# A Helical Minibinder Against an Acidobacteriaceae Porin

A loop phenylalanine, with nonpolar binder side chains gathered around it, was the landmark of this site on a porin family protein from Acidobacteriaceae. The design placed against it was a 65-residue minibinder.

Target sequence: MHVRTKLAVAVLTALSIFAISSPHSSAQAIPAGRKRGGDLDAFFTYGRARTDFGPVRNNVYTVGGDYMFRYFGLFQPGVNIRYRASTGATVNEPFFGAGVDVRLPVVLHLRPYAVADMGLGSVKQKPSGINDSGTSYIIGGGFDVPVVNRFAARAEFNYQHILLSGGGRSQDLTFTPYSINVGVVYRIR

Starting binder: DMSDDDYKEYFEEMKDVFRRLIAIARRIIARIRRVFPPDDKLGRQMIGILNTKISLLEEAIEALN

Backbone model:
């Protein structure tokens, strides 16, 4: 009960970020008439992650998509899905999940955004060691810079939480990698 | 600038997307149950996460009513 309530609050809080982020919506035109559906974007980023497995940083490759609803005032809420492959010499930490995001008004030619995803994360030590999966969430944010037509550049910082529960003698293991990522966003429609 | 009808339409569109996501999650759960043995840890974890997402989506739909 309490954990589900916290998760529901987290989802509702993510949706509420939209309201906080655009309390000063100026008299914008009614969203471009009655467009159907939202924007659909694909994205790819490369980054470097700090893991809990020593000083060596991992390479992080992320691919995903955003389905954005119509604007609500100055912000644009949406849903997100991603696959994150964190690889390195000592550990691999793949993630697959989905969640919500919000795009904020352009500031200094940048479009800021925030994202919160939940899914399955893994920790696979090399050559041996921990090799398990568990619930994981990612909280992140960054900005997009329009480049040309359907393309934007993206910079994203994210913090990941990986909880490995079970596994024999009842110890839960928690890992909190974080990464800085850069890449591209493509407007499919 | 937005009328009450415009806000209702917007919320209905959001709920429709959430309902579609719930349907997709249920189909994935059914596929996992066909592919993975019933006692497989990874299969159980994936189903658990998907059920949590369904519950959160149902709560989100209710909040938009």
């Amino acid at each position: 009960m309490h954990v589900r309530t916290k998760l529901a609050v987290a989802v509702l809080t993510a949706l509420s970020i939209f309201a906080i982020s655009s309390p000063h919506s100026s008299a914008q035109a009614i969203p471009a008439g009655r467009k159907r559906g939202g924007d659909l974007d694909a994205f790819f980023t490369y980054g470097r992650a700090r893991t809990d497995f020593g000083p060596v940083r991992n390479n992080v490759y992320t691919v995903g998509g955003d389905y954005m609803f119509r604007y609500f005032g100055l912000f644009q809420p949406g849903v997100n899905i991603r696959y994150r492959a964190s690889t390195g010499a000592t550990v691999n930490e793949p993630f697959f999940g989905a969640g919500v995001d919000v795009r904020l008004p352009v500031v200094l030619h940048l479009r800021p955004y925030a994202v919160a995803d939940m899914g399955l994360g893994s920790v696979k030590q090399k050559p041996s060691g921990i090799n398990d999966s568990g619930t994981s969430y990612i909280i992140g944010g960054g900005f997009d810079v329009p480049v040309v037509n359907r393309f934007a550049a993206r910079a994203e910082f994210n913090y990941q939480h990986i909880l490995l529960s079970g596994g024999g003698r009842s110890q839960d293991l928690t890992f909190t990698p974080y990464s800085i990522n850069v890449g591209v966003v493509y407007r499919i429609r | 600038d937005m009328s009450d009808d415009d806000y209702k339409e917007y919320f209905e569109e959001m709920k429709d997307v959430f309902r579609r996501l719930i349907a997709i999650a249920r189909r994935i759960i059914a596929r996992i149950r066909r592919v993975f043995p019933p006692d497989d840890k990874l299969g159980r974890q994936m189903i658990g996460i998907l059920n949590t997402k369904i519950s959160l989506l149902e709560e989100a739909i209710e909040a938009l009513n």

All structures and effects on binding described here were computed, not measured.

In the starting model, binder helix 1 met that landmark, target Phe69, through Met14, Val17 and Phe18. Binder Tyr7, Tyr10 and Phe11 lay against target Phe72, and binder Glu13 paired with target Arg70. Helix 2 followed the target's strands, from a salt bridge between binder Lys41 and target Asp132 to hydrogen bonds between binder Lys53 and the target backbone.

Every change was made to the binder. Each variant was built from, and compared with, the best design so far, called the incumbent.

## Helix 2 and the target's strands

Lys41Glu + Leu56Ile seemed to hurt predicted binding. Reversing the charge at binder position 41 would turn attraction to target Asp132 into repulsion, while binder Leu56 had no regular partner to lose. Charge was a reasonable suspect, but the variant could not be placed reliably and the changes were not separated.

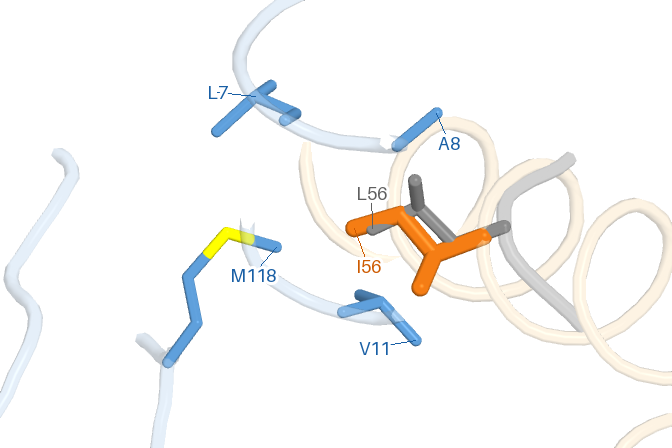
Leu56Ile overlaid on the earlier pose, with the old side chain gray, the new one orange, and target Leu7, Ala8, Val11 and Met118 blue. Here and below, any dashes link polar atoms that lie close in one sampled model; the text follows the consensus of the predictions, so the two can differ.

With Phe18Leu + Lys41Asp in place, the binder was predicted to bind worse. Again an acid replaced the partner of target Asp132, and a smaller side chain replaced a ring resting on target Phe69. Either loss could have mattered, and no dependable binding mode emerged.

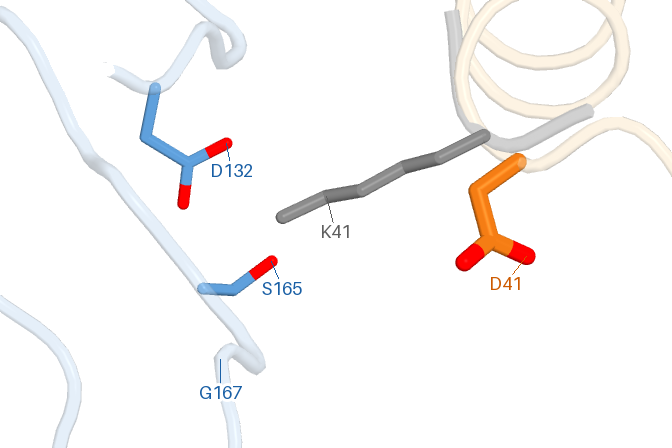
Lys41Asp overlaid on the earlier pose, near target Asp132, Ser165 and Gly167.

The computed effect of Asp6Gln + Leu56Ile was to weaken binding. Binder Asp6 had only grazed target Arg70, and the new placement was uncertain, so contacts explained little. Isoleucine branches close to the backbone and suits helices less well than leucine, a possible burden on both variants carrying it.

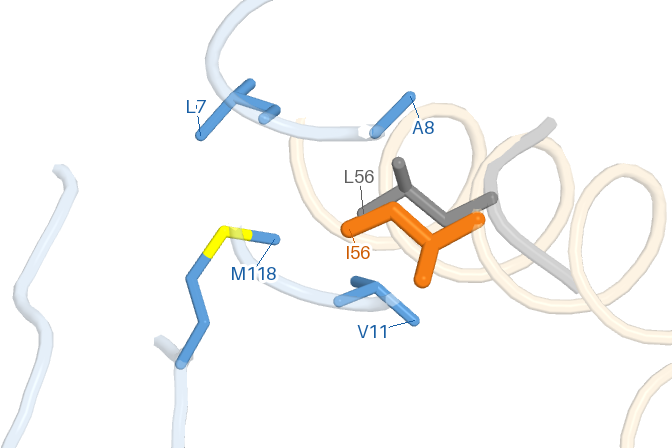
Leu56Ile superimposed on the earlier pose beside target Leu7, Ala8, Val11 and Met118.

Once Leu42Tyr + Ala63Arg was introduced, the binder was expected to hold the target more loosely. Binder Leu42 had brushed target Leu120, and binder Ala63 had no lasting contact. Both side chains became larger and more polar, but without a trustworthy pose the cause stayed open. The starting design remained the incumbent.

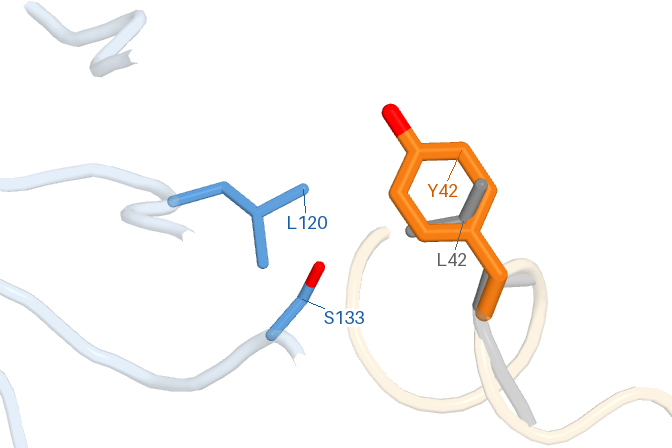
Leu42Tyr overlaid on the earlier pose, with target Leu120 and Ser133.

## Along both helices

Assessing Tyr7Glu + Glu59Ala suggested better predicted binding, and this variant became the incumbent. Binder Glu7 only skimmed target Phe72, where tyrosine had rested, and position 59 made no persistent contact before or after. As the binder shifted, its Gln45 exchanged packing against target Ser133 for a further hydrogen bond to it. The tyrosine ring thus appeared dispensable, and alanine may have steadied helix 2, though neither change could be credited alone.

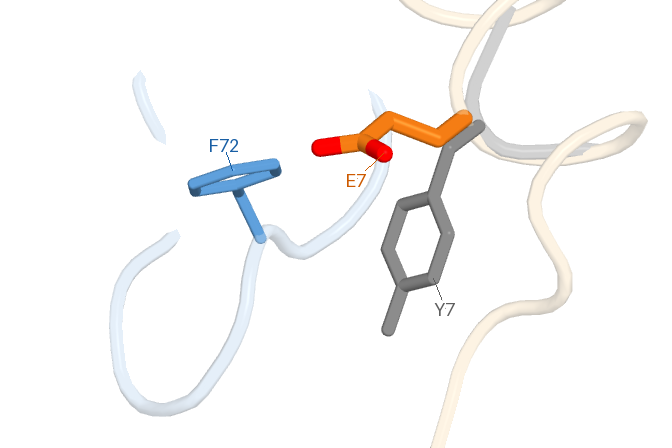
Tyr7Glu beside target Phe72, with the old binder overlaid on the new pose.

Ile28Tyr + Leu42Val appeared to harm modelled binding. Binder Ile28 had no settled partner, and binder Leu42 had lightly touched target Leu120 and Ser133. Added bulk in one helix or a poorer helix former in the other might have disturbed the fold, but the uncertain model could not show this.

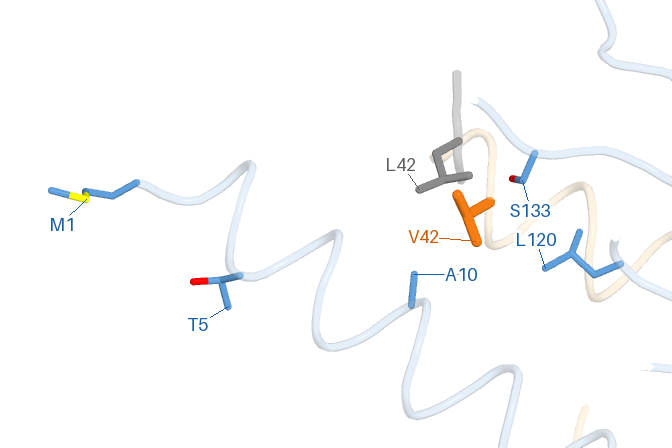
Leu42Val with target Met1, Thr5, Ala10, Leu120 and Ser133.

Carrying Val17Met + Leu50Glu, the binder was predicted to bind far worse. Binder Val17 had fitted against target Phe69, where a longer methionine might crowd its neighbours. Binder Leu50 had no regular target contact, so a charge there might instead have upset the binder's own packing. No reliable pose distinguished these possibilities.

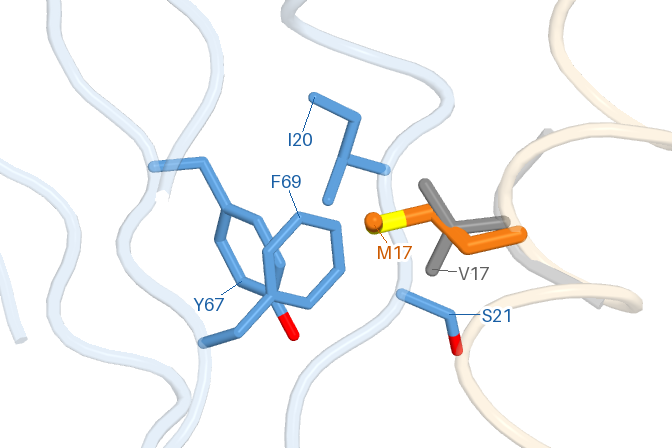
Val17Met overlaid on the earlier pose, among target Ile20, Ser21, Tyr67 and Phe69.

What Arg20Leu + Lys41Pro did to computed binding was weaken it greatly. Binder Arg20 had not consistently engaged the target, whereas proline removed the charge that paired with target Asp132. Proline also constrains the backbone and may have distorted helix 2, although the bound arrangement was unresolved.

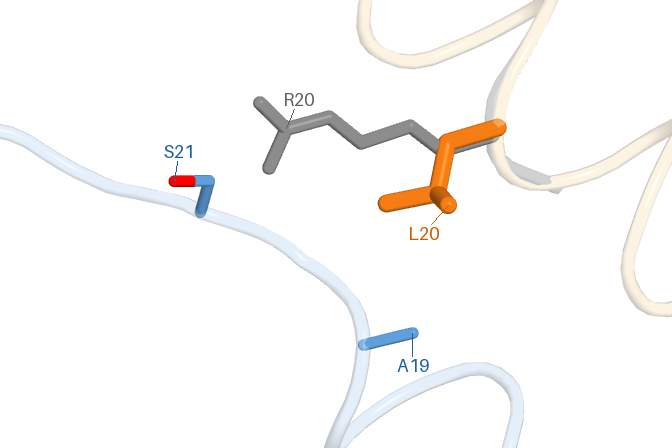
Arg20Leu overlaid on the earlier pose, near target Ala19 and Ser21.

After Leu21Pro + Leu42Glu went in, the binder was expected to bind much more loosely. Its Leu21 had no stable target contact, but proline lacks the amide hydrogen needed in the middle of a helix. Glutamate, meanwhile, would bring charge near the nonpolar target Leu120. Either could explain why no convincing complex formed in the model.

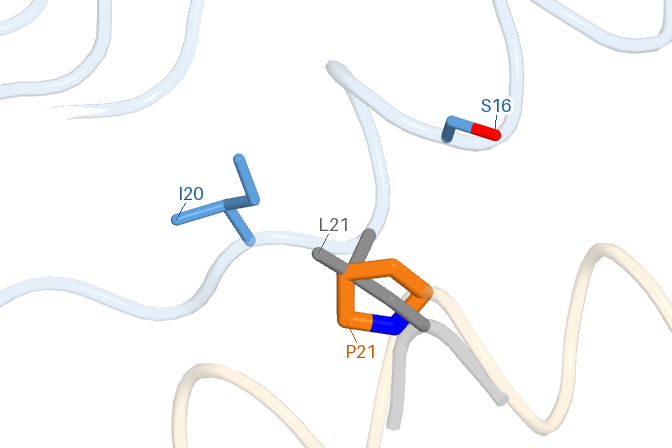
Leu21Pro overlaid on the earlier pose, near target Ser16 and Ile20.

Modelling Gln45Glu + Leu50Asp suggested far poorer binding. Binder Gln45 had lain against target Leu120 and hydrogen bonded to target Ser133, including its backbone. Glutamate keeps that shape but loses the amide's hydrogen bond donor, and binder Leu50 again became an acid. The pose was doubtful, and the blame could not be divided.

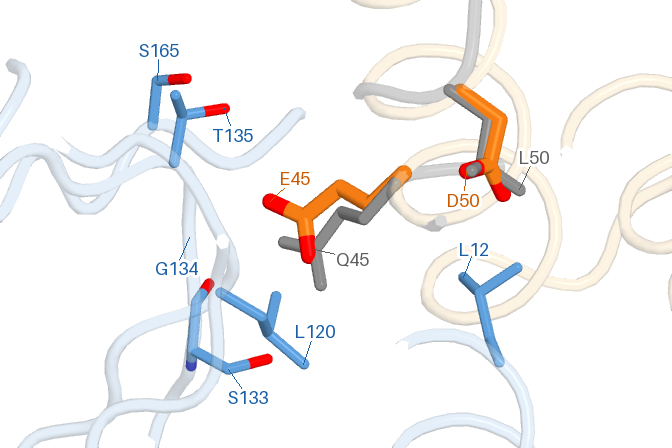
Gln45Glu + Leu50Asp overlaid on the earlier pose, with target residues including Leu120, Ser133 and Gly134.

## The far end of helix 2

Asp6Glu + Leu56Met seemed to help predicted binding, and both changes were carried forward. Neither new side chain held a regular contact, and the faint touch on target Arg70 disappeared. The binder resettled, however, bringing its Ile24, Ile28 and Phe36 against target Ile20, Thr13 and Lys6, respectively. The benefit may therefore have been indirect. Methionine suits helices better than the isoleucine tried earlier, but its contribution was not isolated.

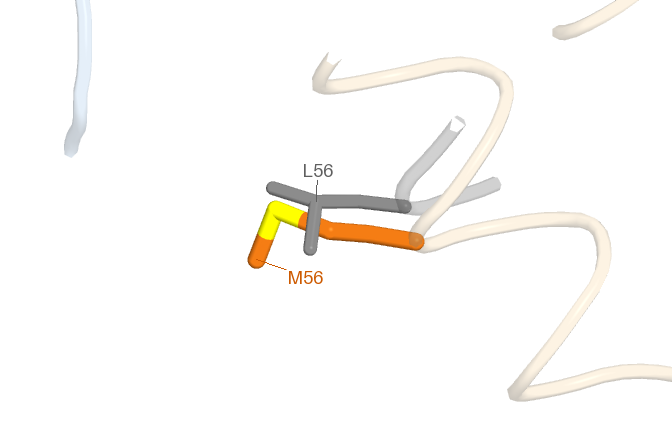
Leu56Met, with no target residue near enough to be drawn.

With Lys53His + Ser55Glu in place, the binder was predicted to bind better, giving a new incumbent. Binder His53 preserved lysine's hydrogen bonds to the backbone of target Ala98 and Met118, and it packed against both residues instead of Met118 alone. A compact ring able to hydrogen bond plausibly suited this strand surface, though binder Glu55, without a steady partner, could also have contributed. In the adjusted pose, binder Val17 reached target Tyr67, while binder Ile24 left target Ile20.

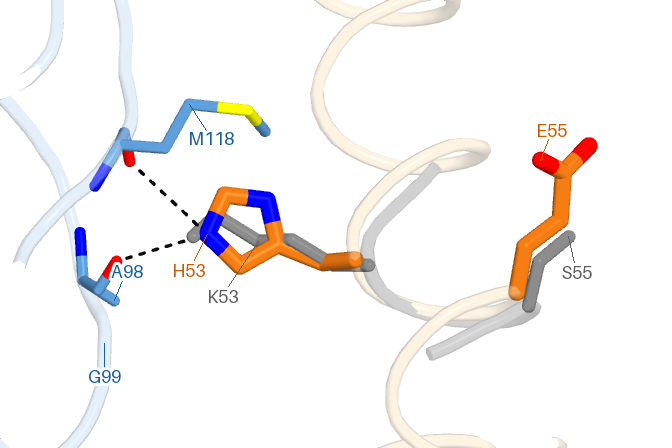
Lys53His + Ser55Glu with target Ala98, Gly99 and Met118.

## The aromatic contacts and the start of helix 2

The computed effect of Phe11Ile + Phe36Ala was to weaken binding sharply. Binder Phe11 had rested on target Phe72, and binder Phe36, in the connecting loop, on target Lys6. Neither smaller replacement maintained its contact, and the binder moved. Lost aromatic surface was the likely cause, with each ring's share unknown.

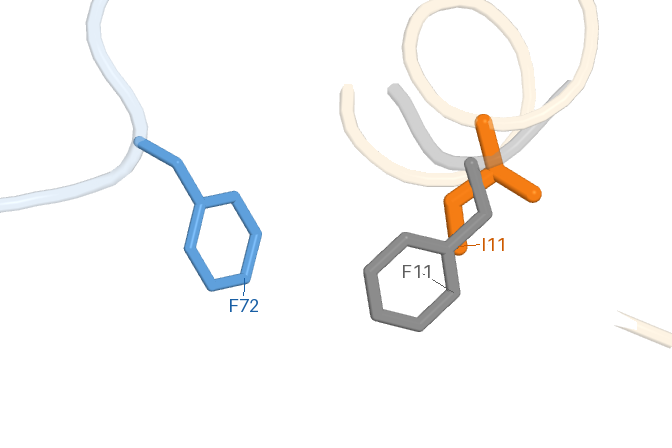
Phe11Ile beside target Phe72.

Once Phe36Tyr + Asp40Asn was introduced, the binder was expected to bind about as before, so the incumbent stayed. The pose shifted and the contact with target Lys6 vanished, while binder position 40 remained unengaged. This suggested that the Lys6 contact was dispensable, and that binder Phe11 may have been the greater loss in the preceding variant.

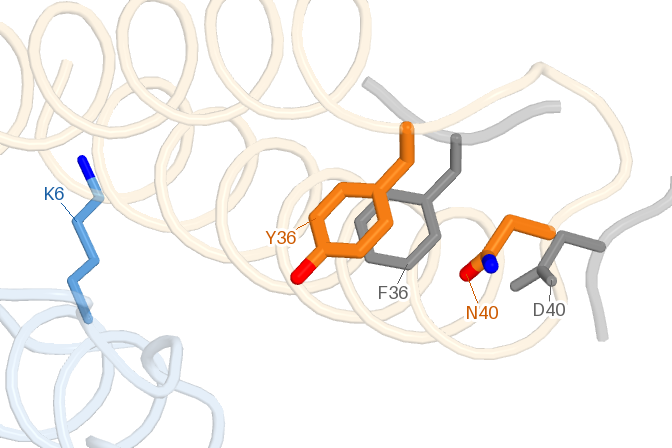
Phe36Tyr + Asp40Asn with target Lys6.

Evaluating Phe36Tyr + Gln45Trp suggested much poorer predicted binding. Binder Gln45 had fitted against target Leu120 and Ser133 and bonded to the latter's backbone. In a displaced pose, tryptophan lost that bond and merely grazed those residues and target Thr135 and Ser165. Because Phe36Tyr had just been tolerated in another pairing, the bulky tryptophan was the likelier cause.

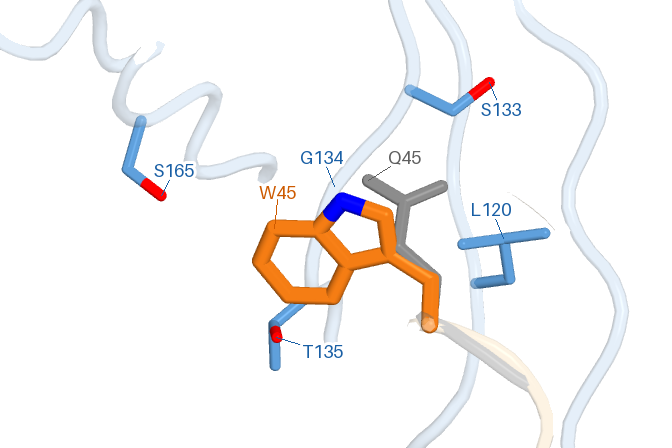
Gln45Trp near target Leu120, Ser133, Thr135 and Ser165, with the old binder overlaid on the new pose.

Lys41Arg + Leu42Phe seemed to matter little for predicted binding and was not retained. Arginine kept the salt bridge to target Asp132 and added a hydrogen bond to the backbone of target Ser165. Binder Phe42 and Met46 settled against target Leu120 as the pose moved. Arginine also approached the like charge of target Arg169, which may have cancelled those gains.

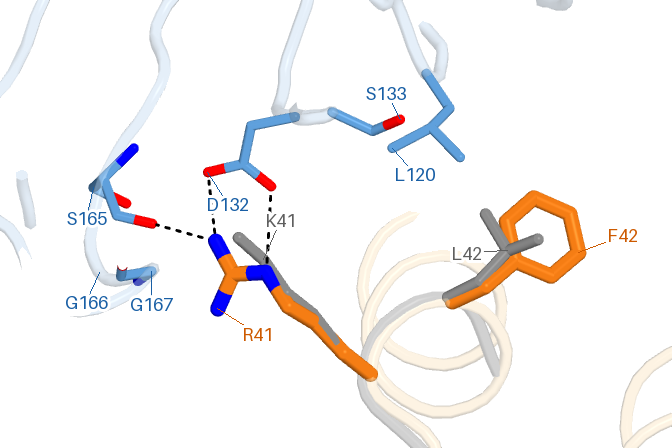
Lys41Arg + Leu42Phe near target Leu120, Asp132, Ser133 and Ser165, with the old binder overlaid on the new pose.

What Phe18Val + Lys41Tyr did to modelled binding was weaken it severely. In the repositioned binder, valine no longer reached target Phe69. Tyrosine bonded to the backbone of target Ser165, as arginine had, but could form no salt bridge with target Asp132. Either the lost ring or the lost charge could have been responsible.

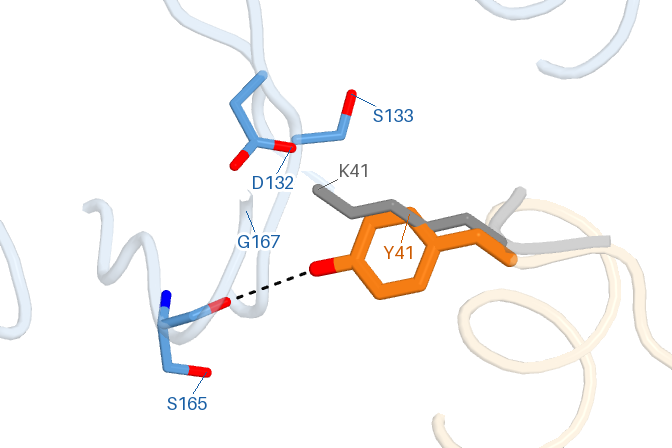
Lys41Tyr with target Asp132, Ser133, Ser165 and Gly167.

## The whole interface

The best design carried Asp6Glu + Tyr7Glu + Lys53His + Ser55Glu + Leu56Met + Glu59Ala. Its predicted binding was far better than that of the start, and its interface was modelled with confidence.

Final binder: DMSDDEEKEYFEEMKDVFRRLIAIARRIIARIRRVFPPDDKLGRQMIGILNTHIEMLEAAIEALN

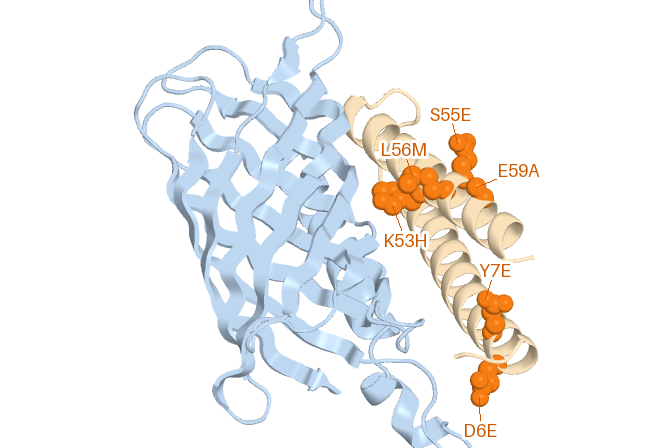
The final complex, with the target pale blue, the binder pale orange, and side chains that differ from the start as orange spheres.

On helix 1, the predictions favored a broad nonpolar face: binder Met14, Val17 and Phe18 around target Phe69, and binder Tyr10 and Phe11 against target Phe72. Acids bordered it, with binder Glu13 and Asp16 pairing with target Arg70 and Arg36. Binder positions 10, 13, 14 and 16 were never varied, so their roles rested on modelled contacts alone.

On helix 2, they favored a positive charge at binder position 41 for target Asp132, a glutamine at 45 for target Ser133, and a histidine at 53 for target Ala98 and Met118. Between these, the unchanged binder Ile49 and Thr52 covered the target strand from Met118 to Leu120.

The predictions disfavored variants that shrank binder Phe11 or Phe18, removed the positive charge at 41, replaced Gln45, put an acid at 50 or isoleucine at 56, or introduced proline into a helix. Since all changes came in pairs, each single-position preference remained an inference.